User: The target is an excisionase family DNA binding protein from Actinomycetes.

Target sequence: MSDDIERLLTISDLSTMLGVPVDTLYGWRHRGEGPQGYRIGRHVRYRRAAVETWLAGRLDVRGG

Starting antibody Fv, with heavy (HC) and light (LC) chains each numbered sequentially: VH: QVQLVQSGAEVKKTGSSVKVSCKASGYNFNHYDVHWVRQAPGQALEWMGHFQLYKNKTKYNDKFKGRVTLTVDRSMSTAYMELSSLRSEDTAMYYCKTDWDDLEYWGQGTMVTVSS VL: DIVMTQSPDSLAVSLGERATINCKSSQSLLESKLKINLLTWYQQKPGQPPKLLIYWASTRASGVPDRFSGSGSGTDFTLTISSLQAEDVAVYYCQNDYSIALTFGQGTKVEIK

Predicted complex (target, then binder):
């Protein structure tokens, strides 16, 4: 188990990190958008790496 | 301040039906499932079914053999549970609840008393 | 359906002493790929709806005091209150969170001796 080294983020953690309401994050999940996460029973978790990868892919065009 | 506010207590005769409402506020009703759970006096909690609002699907506890109907009114952000062919054994507190990841919210409960 | 069975049905414990509640499921609640037990514990006080206490068998919900702990795996689970407080007088339920059809144990009433 690498659980202590790789802590999974809650949807509330993600909301805080991104400055986006939890409901917006749920909307993204319903539409297959946003960072890739896990559903574990009724609970939702994210790997920090997945969130960072998703953020990297959303960098806007710098010439704009 | 998510709230689930249920309709008031009901006194019903055996063989009739009851419809309990659950009005949601403080969140996007269409994104989360609504569950219905009942509890007879002094007894365990019993899951009745759920309505998945995003998927627009229902699932029922087979124990009720089609006596339960779950519906929603999206414009009013309200979920409904209708239980037909009432028996004295259906006397219970009826709850709606919703959950979001690690959070959950319960209605205050609706007491339904069934007498002959 | 997954049948959840609790023991004991009631329990009287002195203030500051340990309370132990057991729960058995008729099928394993261990999610095999993630190795997470999908077992939830609820606390219910008179006149109130249930309150989420522990999920995944051993993870405390937000705001739940450290004296509450959960353990077990597969089909056998335990809720422990390490030092019972007056506010812990309640009925405790285990719940299957593995299947779509949620099922609950019959409850364990905890009282002050």
């Amino acid at each position: 188990m690498s659980d202590d080294i790789e802590r999974l983020l809650t949807i509330s953690d993600l909301s805080t990190m991104l400055g986006v309401p939890v409901d917006t994050l749920y909307g993204w999940r319903h539409r297959g958008e946003g960072p890739q996460g896990y559903r574990i029973g009724r609970h939702v978790r994210y790997r920090r790496a997945a969130v960072e990868t998703w953020l990297a892919g959303r960098l806007d065009v710098r010439g704009g | 301040q998510v709230q689930l506010v249920q309709s008031g207590a009901e006194v019903k005769k055996t063989g009739s039906s009851v419809k309990v409402s659950c009005k949601a506020s403080g969140y996007n009703f269409n994104h989360y499932d609504v569950h219905w759970v009942r509890q007879a006096p002094g007894q365990a909690l019993e899951w009745m079914g759920h309505f998945q609002l995003y998927k627009n699907k229902t699932k029922y506890n087979d124990k009720f053999k089609g006596r339960v109907t779950l519906t929603v009114d999206r414009s009013m952000s309200t979920a409904y549970m209708e239980l037909s062919s009432l028996r004295s054994e259906d006397t219970a507190m009826y709850y709606c609840k919703t959950d979001w990841d690690d959070l959950e919210y319960w209605g205050q409960g609706t007491m339904v008393t069934v007498s002959s | 359906d997954i049948v959840m069975t609790q023991s004991p049905d009631s329990l009287a414990v002195s203030l500051g002493e340990r309370a132990t509640i057991n729960c058995k499921s008729s099928q394993s609640l261990l999610e095999s790929k993630l190795k997470i037990n999908l077992l939830t514990w609820y606390q219910q006080k008179p006149g109130q709806p249930p309150k989420l206490l522990i999920y995944w068998a051993s993870t405390r919900a937000s705001g739940v005091p450290d004296r509450f702990s959960g353990s077990g795996s597969g089909t056998d689970f335990t809720l422990t209150i390490s030092s019972l407080q007056a506010e812990d007088v309640a009925v405790y339920y285990c719940q299957n969170d593995y299947s779509i059809a949620l099922t609950f144990g019959q409850g364990t009433k905890v009282e002050i001796k």

Model: All structures and binding effects discussed here are computed, not measured.

User: The first step pairs LC L34M with LC D97N. What happens?

Model: The pair is expected to reduce affinity sharply. LC L34 in CDR-L1 originally rests against target I40, while LC D97 in CDR-L3 only grazes target G41, R42 and H43. The variant has no reliable pose, so its contacts are unknown and neither mutation can be singled out.

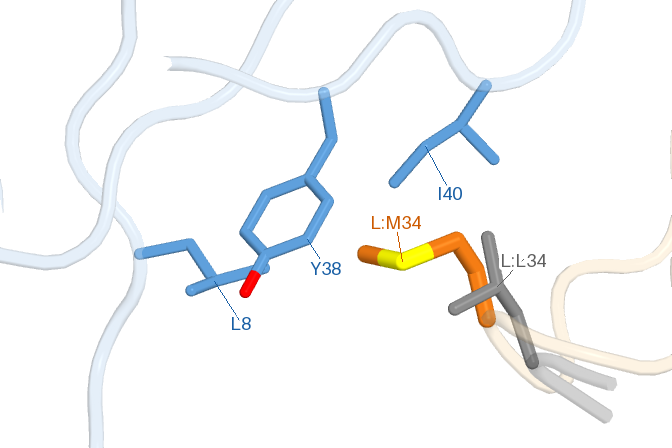
LC L34M overlaid on the earlier pose near target L8, Y38 and I40, with the old side chain gray, the new one orange and target residues blue. Here and below, any dashes link polar atoms that lie close in one sampled model; the text follows the consensus of the predictions, so the two can differ.

User: What about HC D102E in CDR-H3?

Model: It is expected to reduce affinity. The aspartate hydrogen bonds to target H43 and forms a salt bridge with target R45. Glutamate loses both and merely brushes target T10 and S12. Since the charge is unchanged, the extra methylene probably carries the carboxylate past its partners.

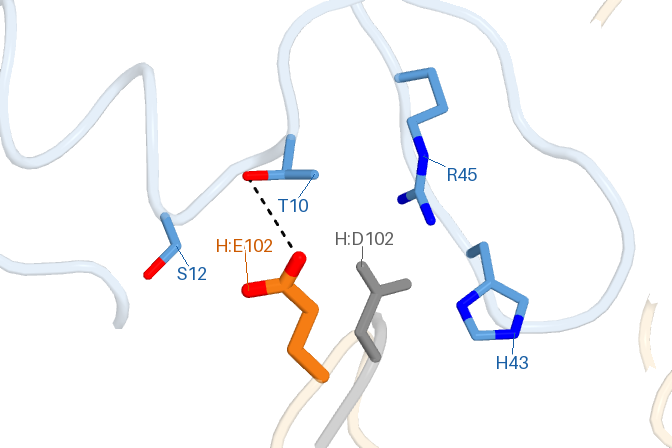
HC D102E with target T10, S12, H43 and R45.

User: And HC W100Y, HC E104R and LC D97N together?

Model: A large reduction in affinity is expected. In the starting design, HC W100 lies against target Y26, and HC E104 forms a salt bridge with target R42. Putting arginine there and removing the nearby LC D97 charge could make the surroundings of target R42 too positive. That is only an inference, as the variant cannot be placed with confidence.

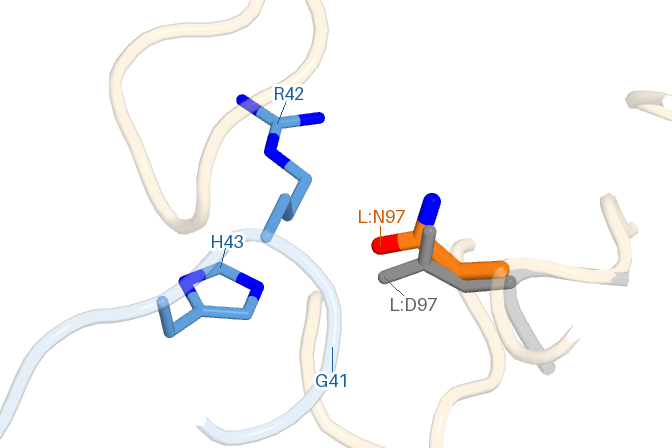
LC D97N overlaid on the earlier pose beside target G41, R42 and H43.

User: How does HC H31S with HC D101T and LC Y55H fare?

Model: This step is also expected to reduce affinity greatly. HC H31 hydrogen bonds to target D23 and leans on target H30, and framework residue LC Y55 contacts target H43 and R45. HC D101 hydrogen bonds to the backbone of target I11 and V44 and pairs with target R45. Three well-connected residues change at once, and no dependable pose remains to show which matters most.

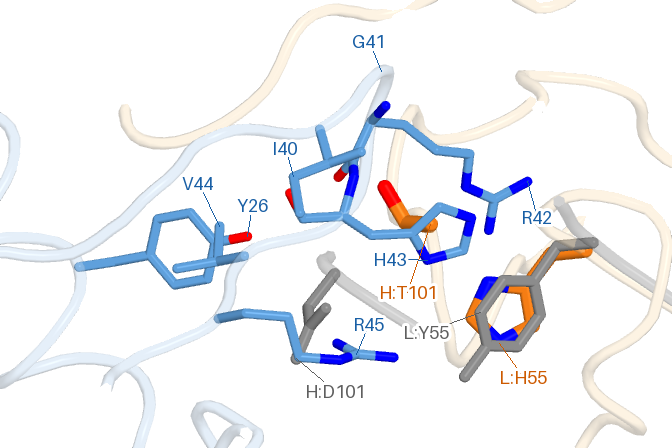
HC D101T and LC Y55H overlaid on the earlier pose, with target Y26 and I40 through R45.

User: What does HC Y54L plus LC Y55Q do?

Model: Affinity is expected to fall steeply. HC Y54 in CDR-H2 sits against target H30, and LC Y55 lies on target H43 while hydrogen bonding to target R45. Both mutations remove a ring from beside a histidine, which may cost useful packing, though the variant's pose is too uncertain to tell.

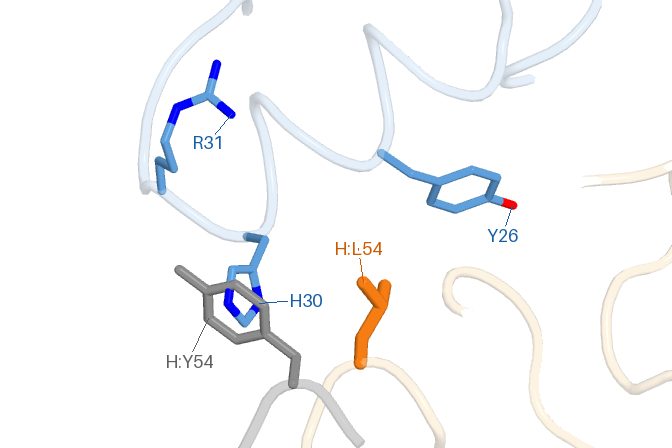
HC Y54L near target Y26, H30 and R31.

User: And HC Y54D alone?

Model: Lower affinity is expected. Aspartate still touches target H30, but offers much less surface than tyrosine. In neighboring CDR-H1, HC N28 loses its packing on target D23, and HC H31 loses its hydrogen bond to it. The ring may help hold both loops against this target helix.

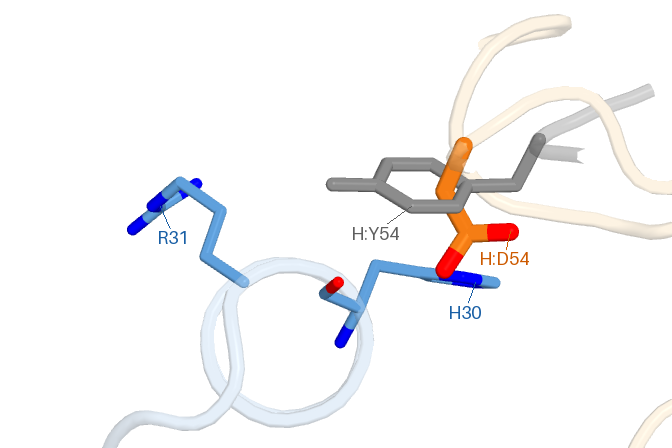
HC Y54D beside target H30 and R31.

User: What comes of HC D99I with HC L103E?

Model: These CDR-H3 mutations are expected to reduce affinity. Isoleucine still lies against target R42, but lacks aspartate's complementary charge. HC L103 only skimmed that arginine, and glutamate finds no lasting partner. HC D101 also loses its packing on target I11, so moving the acid along the loop may disturb its fit.

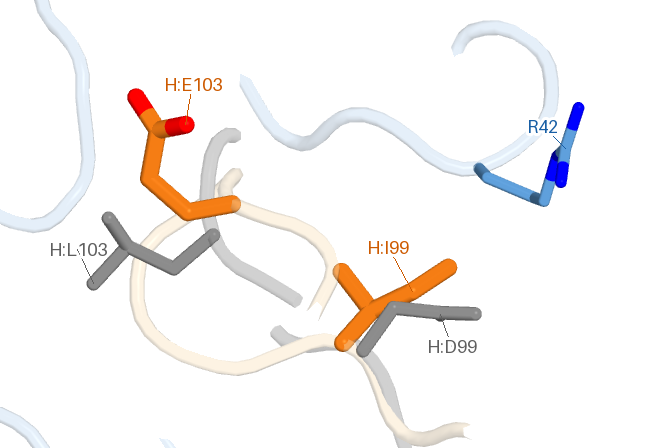
HC D99I and HC L103E with target R42.

User: How about HC H31Y, HC Y32H and LC D97E?

Model: Together they are expected to enhance affinity. HC Y31 gives up histidine's hydrogen bond to target D23, but spreads across target D23, Y26, G27 and H30. Glycine's missing side chain plausibly leaves room for the larger ring. HC H32 retains the tyrosine's hydrogen bond to target D23 and packing on target Y26, while LC E97 only grazes target R42 and H43. The broader packing is a likely contributor, but no mutation is isolated. All three enter the working design.

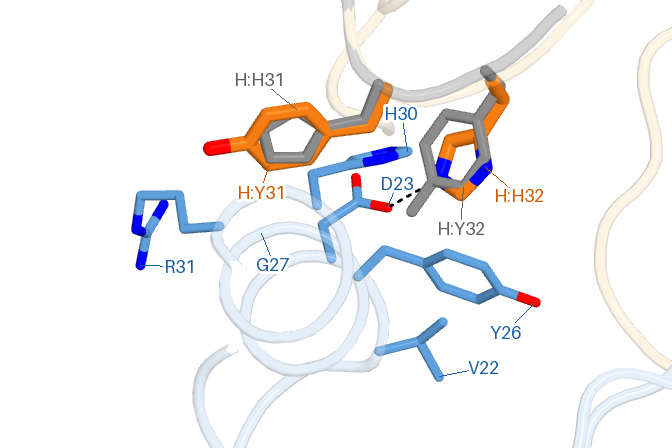
HC H31Y and HC Y32H with target D23, Y26, G27 and H30.

User: From there, what about HC T58A, HC D101E and HC E104V?

Model: The combination is expected to reduce affinity. HC position 58 has no stable target contact either way. HC E101 keeps the salt bridge to target R45, but drops the hydrogen bond to the backbone of target I11. HC V104 cannot maintain the salt bridge with target R42. Either loss could contribute.

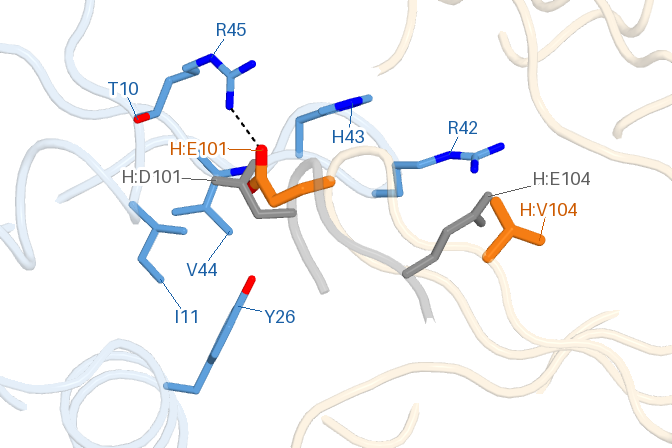
HC D101E and HC E104V with target I11, R42, H43, V44 and R45.

User: What does LC L102F do in CDR-L3?

Model: It is expected to reduce affinity. Neither side chain holds a contact with the target, so direct interactions do not explain this. HC N28 loses its contacts with target D23, which hints that the added bulk shifts the pose indirectly.

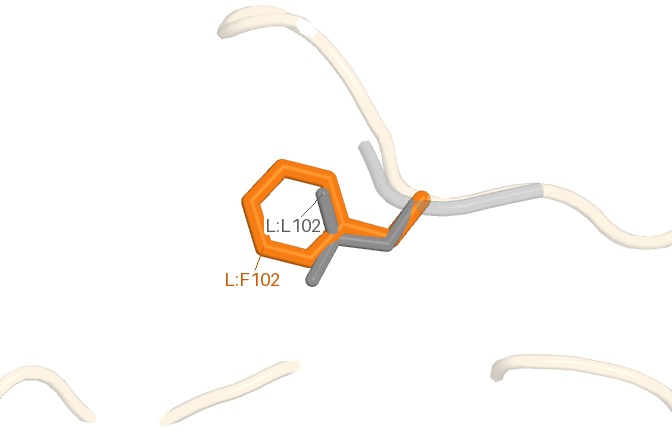
LC L102F with the old binder overlaid on the new pose and no target residue near enough to draw.

User: And HC N28I in CDR-H1?

Model: Enhanced affinity is expected, and the mutation joins the working design. Like asparagine, isoleucine lies against target D23 and hydrogen bonds to it through its own backbone. Those unchanged contacts do not explain the gain. A branched, nonpolar side chain might steady the loop or be easier to bury.

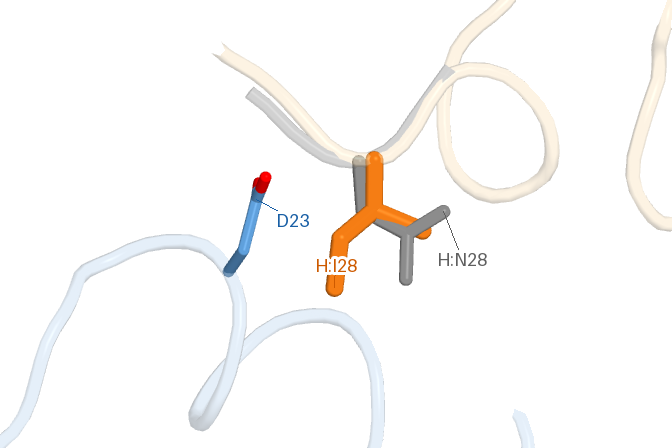
HC N28I beside target D23.

User: What follows from HC D99K with HC D101I?

Model: They are expected to reduce affinity severely, and no trustworthy pose emerges. In the working design, HC D99 forms a salt bridge with target R42, and HC D101 with target R45. Lysine would probably repel the first arginine, while isoleucine's side chain can form neither a salt bridge nor hydrogen bonds.

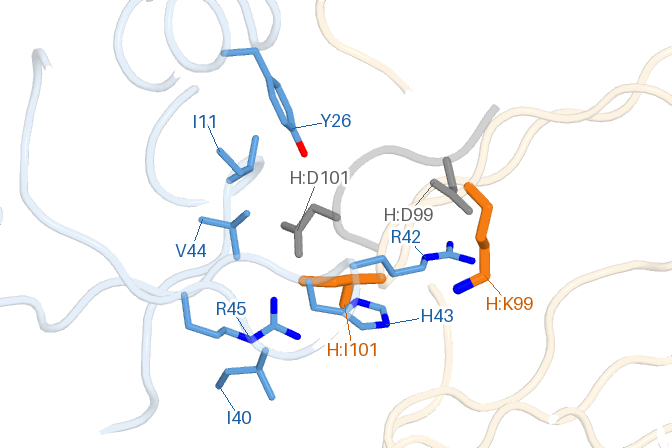
HC D101I and HC D99K overlaid on the earlier pose, with target I11, Y26, R42, V44 and R45.

User: How does HC Y54Q with HC E104W compare?

Model: Much lower affinity is expected. HC Q54 trades ring packing on target H30 for a hydrogen bond. HC W104 lies against target R42, replacing the salt bridge. HC I28 and HC Y31 also lose contacts with target D23. The new interactions apparently cannot make up for the old ones.

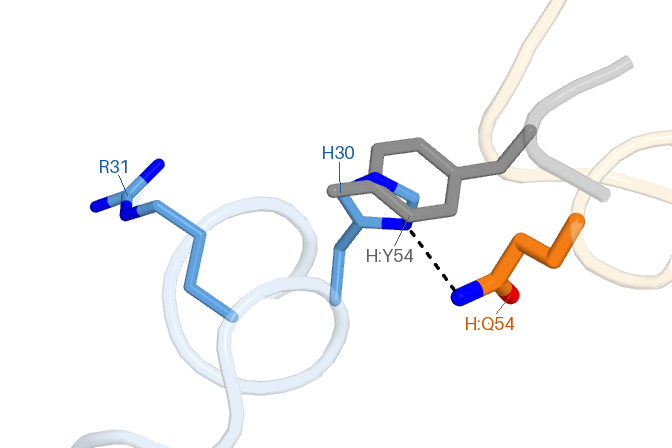
HC Y54Q near target H30 and R31.

User: What about HC Y31F, HC Y54L and HC W100Y?

Model: This step is expected to reduce affinity substantially. HC F31 still covers target Y26, G27 and H30, but no longer D23. HC L54 stays against target H30, and HC Y100 keeps tryptophan's contact with target Y26 while adding a hydrogen bond to target D23. Those changes look modest, but HC D101 loses its bonds to target I11 and R45, suggesting that CDR-H3 sits less well.

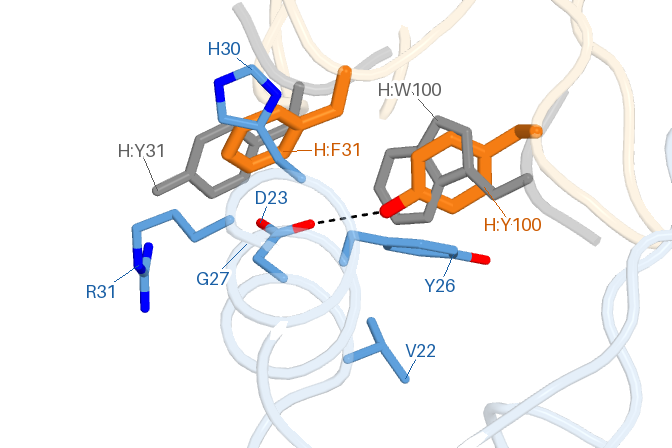
HC Y31F and HC W100Y with target D23, Y26, G27 and H30.

User: And HC I28R with HC D102Q?

Model: A large drop in affinity is expected. HC R28 keeps isoleucine's contacts with target D23 without gaining a salt bridge. HC Q102 loses the salt bridge to target R45 and hardly reaches target H43, while HC D101 loses its hydrogen bonds to the target backbone. Together with HC D102E, this suggests a need for aspartate there, although HC I28R may share the cost.

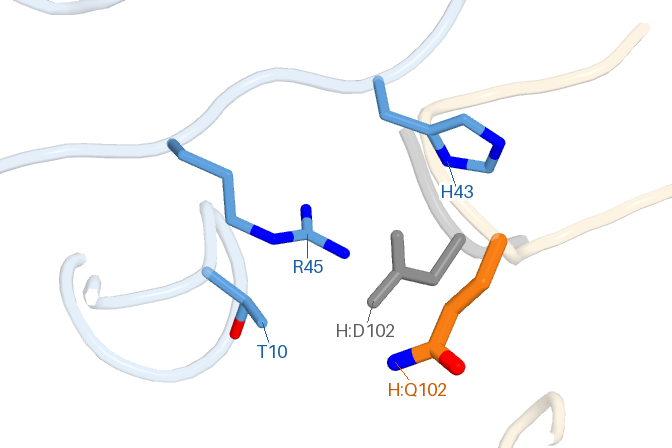
HC D102Q with target T10, H43 and R45.

User: What happens with HC W100R and LC L34F?

Model: The pair is expected to enhance affinity, and both are carried into the working design. HC R100 leaves target Y26, lies along target V22 and forms a salt bridge with target D23. LC F34 extends leucine's contact with target I40 to I5 and Y38, a nonpolar patch suited to a broad ring. HC D101 shifts its hydrogen bond from the backbone of target I11 to that of S12. Charge pairing and wider packing may both help, but their shares are unknown.

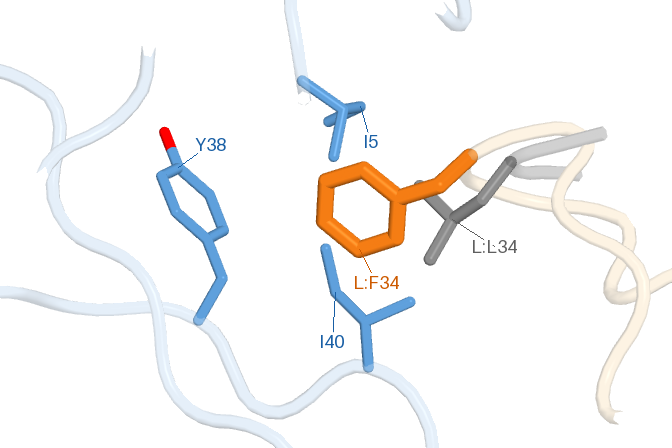
LC L34F with target I5, Y38 and I40.

User: What about HC L103D?

Model: It is expected to reduce affinity strongly. Leucine has no persistent target contact here, and aspartate only brushes target R42. In CDR-H1, HC I28 and HC Y31 lose contacts with target D23. Since the step containing HC L103E also fared worse, leucine may support the antibody's own structure in a way an acid cannot.

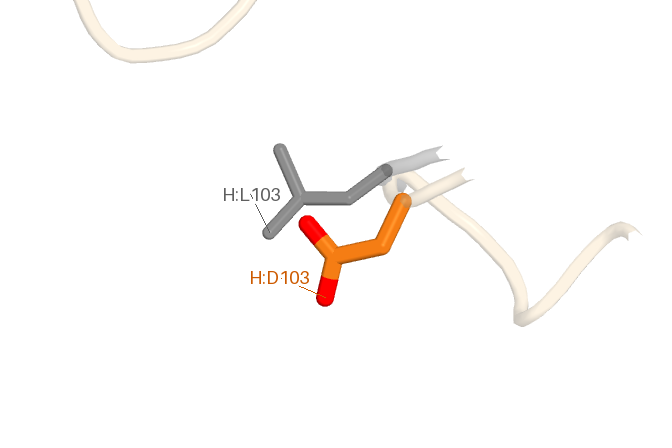
HC L103D, with no target residue close enough to show.

User: Which design comes out best overall, and what does this target want?

Model: The best carries HC N28I, H31Y, Y32H and W100R, plus LC L34F and D97E. It has a confidently modelled interface and is expected to enhance affinity greatly over the start.

Final sequence: VH: QVQLVQSGAEVKKTGSSVKVSCKASGYIFNYHDVHWVRQAPGQALEWMGHFQLYKNKTKYNDKFKGRVTLTVDRSMSTAYMELSSLRSEDTAMYYCKTDRDDLEYWGQGTMVTVSS VL: DIVMTQSPDSLAVSLGERATINCKSSQSLLESKFKINLLTWYQQKPGQPPKLLIYWASTRASGVPDRFSGSGSGTDFTLTISSLQAEDVAVYYCQNEYSIALTFGQGTKVEIK

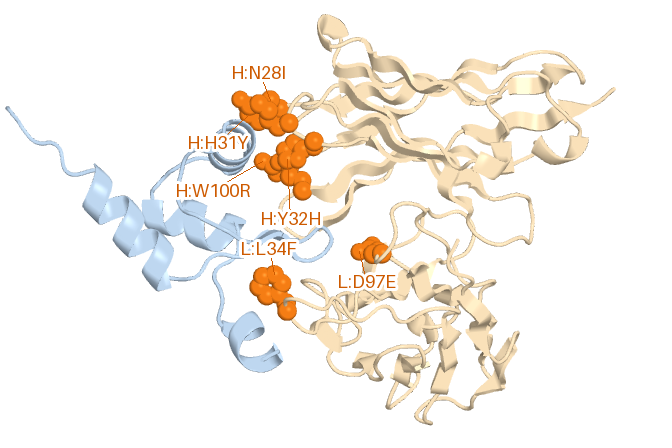
The final complex, with the target pale blue, the binder pale orange and side chains that differ from the start as orange spheres.

On the target helix spanning V22 to H30, the predictions favor broad tyrosine rings at HC 31 and 54, and isoleucine over asparagine at HC 28. Target D23 is met by a hydrogen bond from HC H32 and a salt bridge from HC R100, though both mutations arrive with others.

Around target R42, H43 and R45, they favor well-placed acids. In the final model, HC D99, HC E104 and LC E97 pair with target R42, and HC D102 with target R45, where even glutamate fits poorly. HC D101 lies against target I11, S12 and V22, and every step replacing it fares worse, always alongside other mutations.

The nonpolar patch of target I5, Y38 and I40 suits aromatic and aliphatic side chains, supplied by LC F34, I36, L38 and W56, with LC Y55 covering target H43 next door.

The predictions argue against neutralizing or reversing the CDR-H3 acids, removing the HC Y54 ring, placing an acid at HC 103 or enlarging LC L102 to phenylalanine. Those last two positions suggest that residues with little target contact can still shape the fit.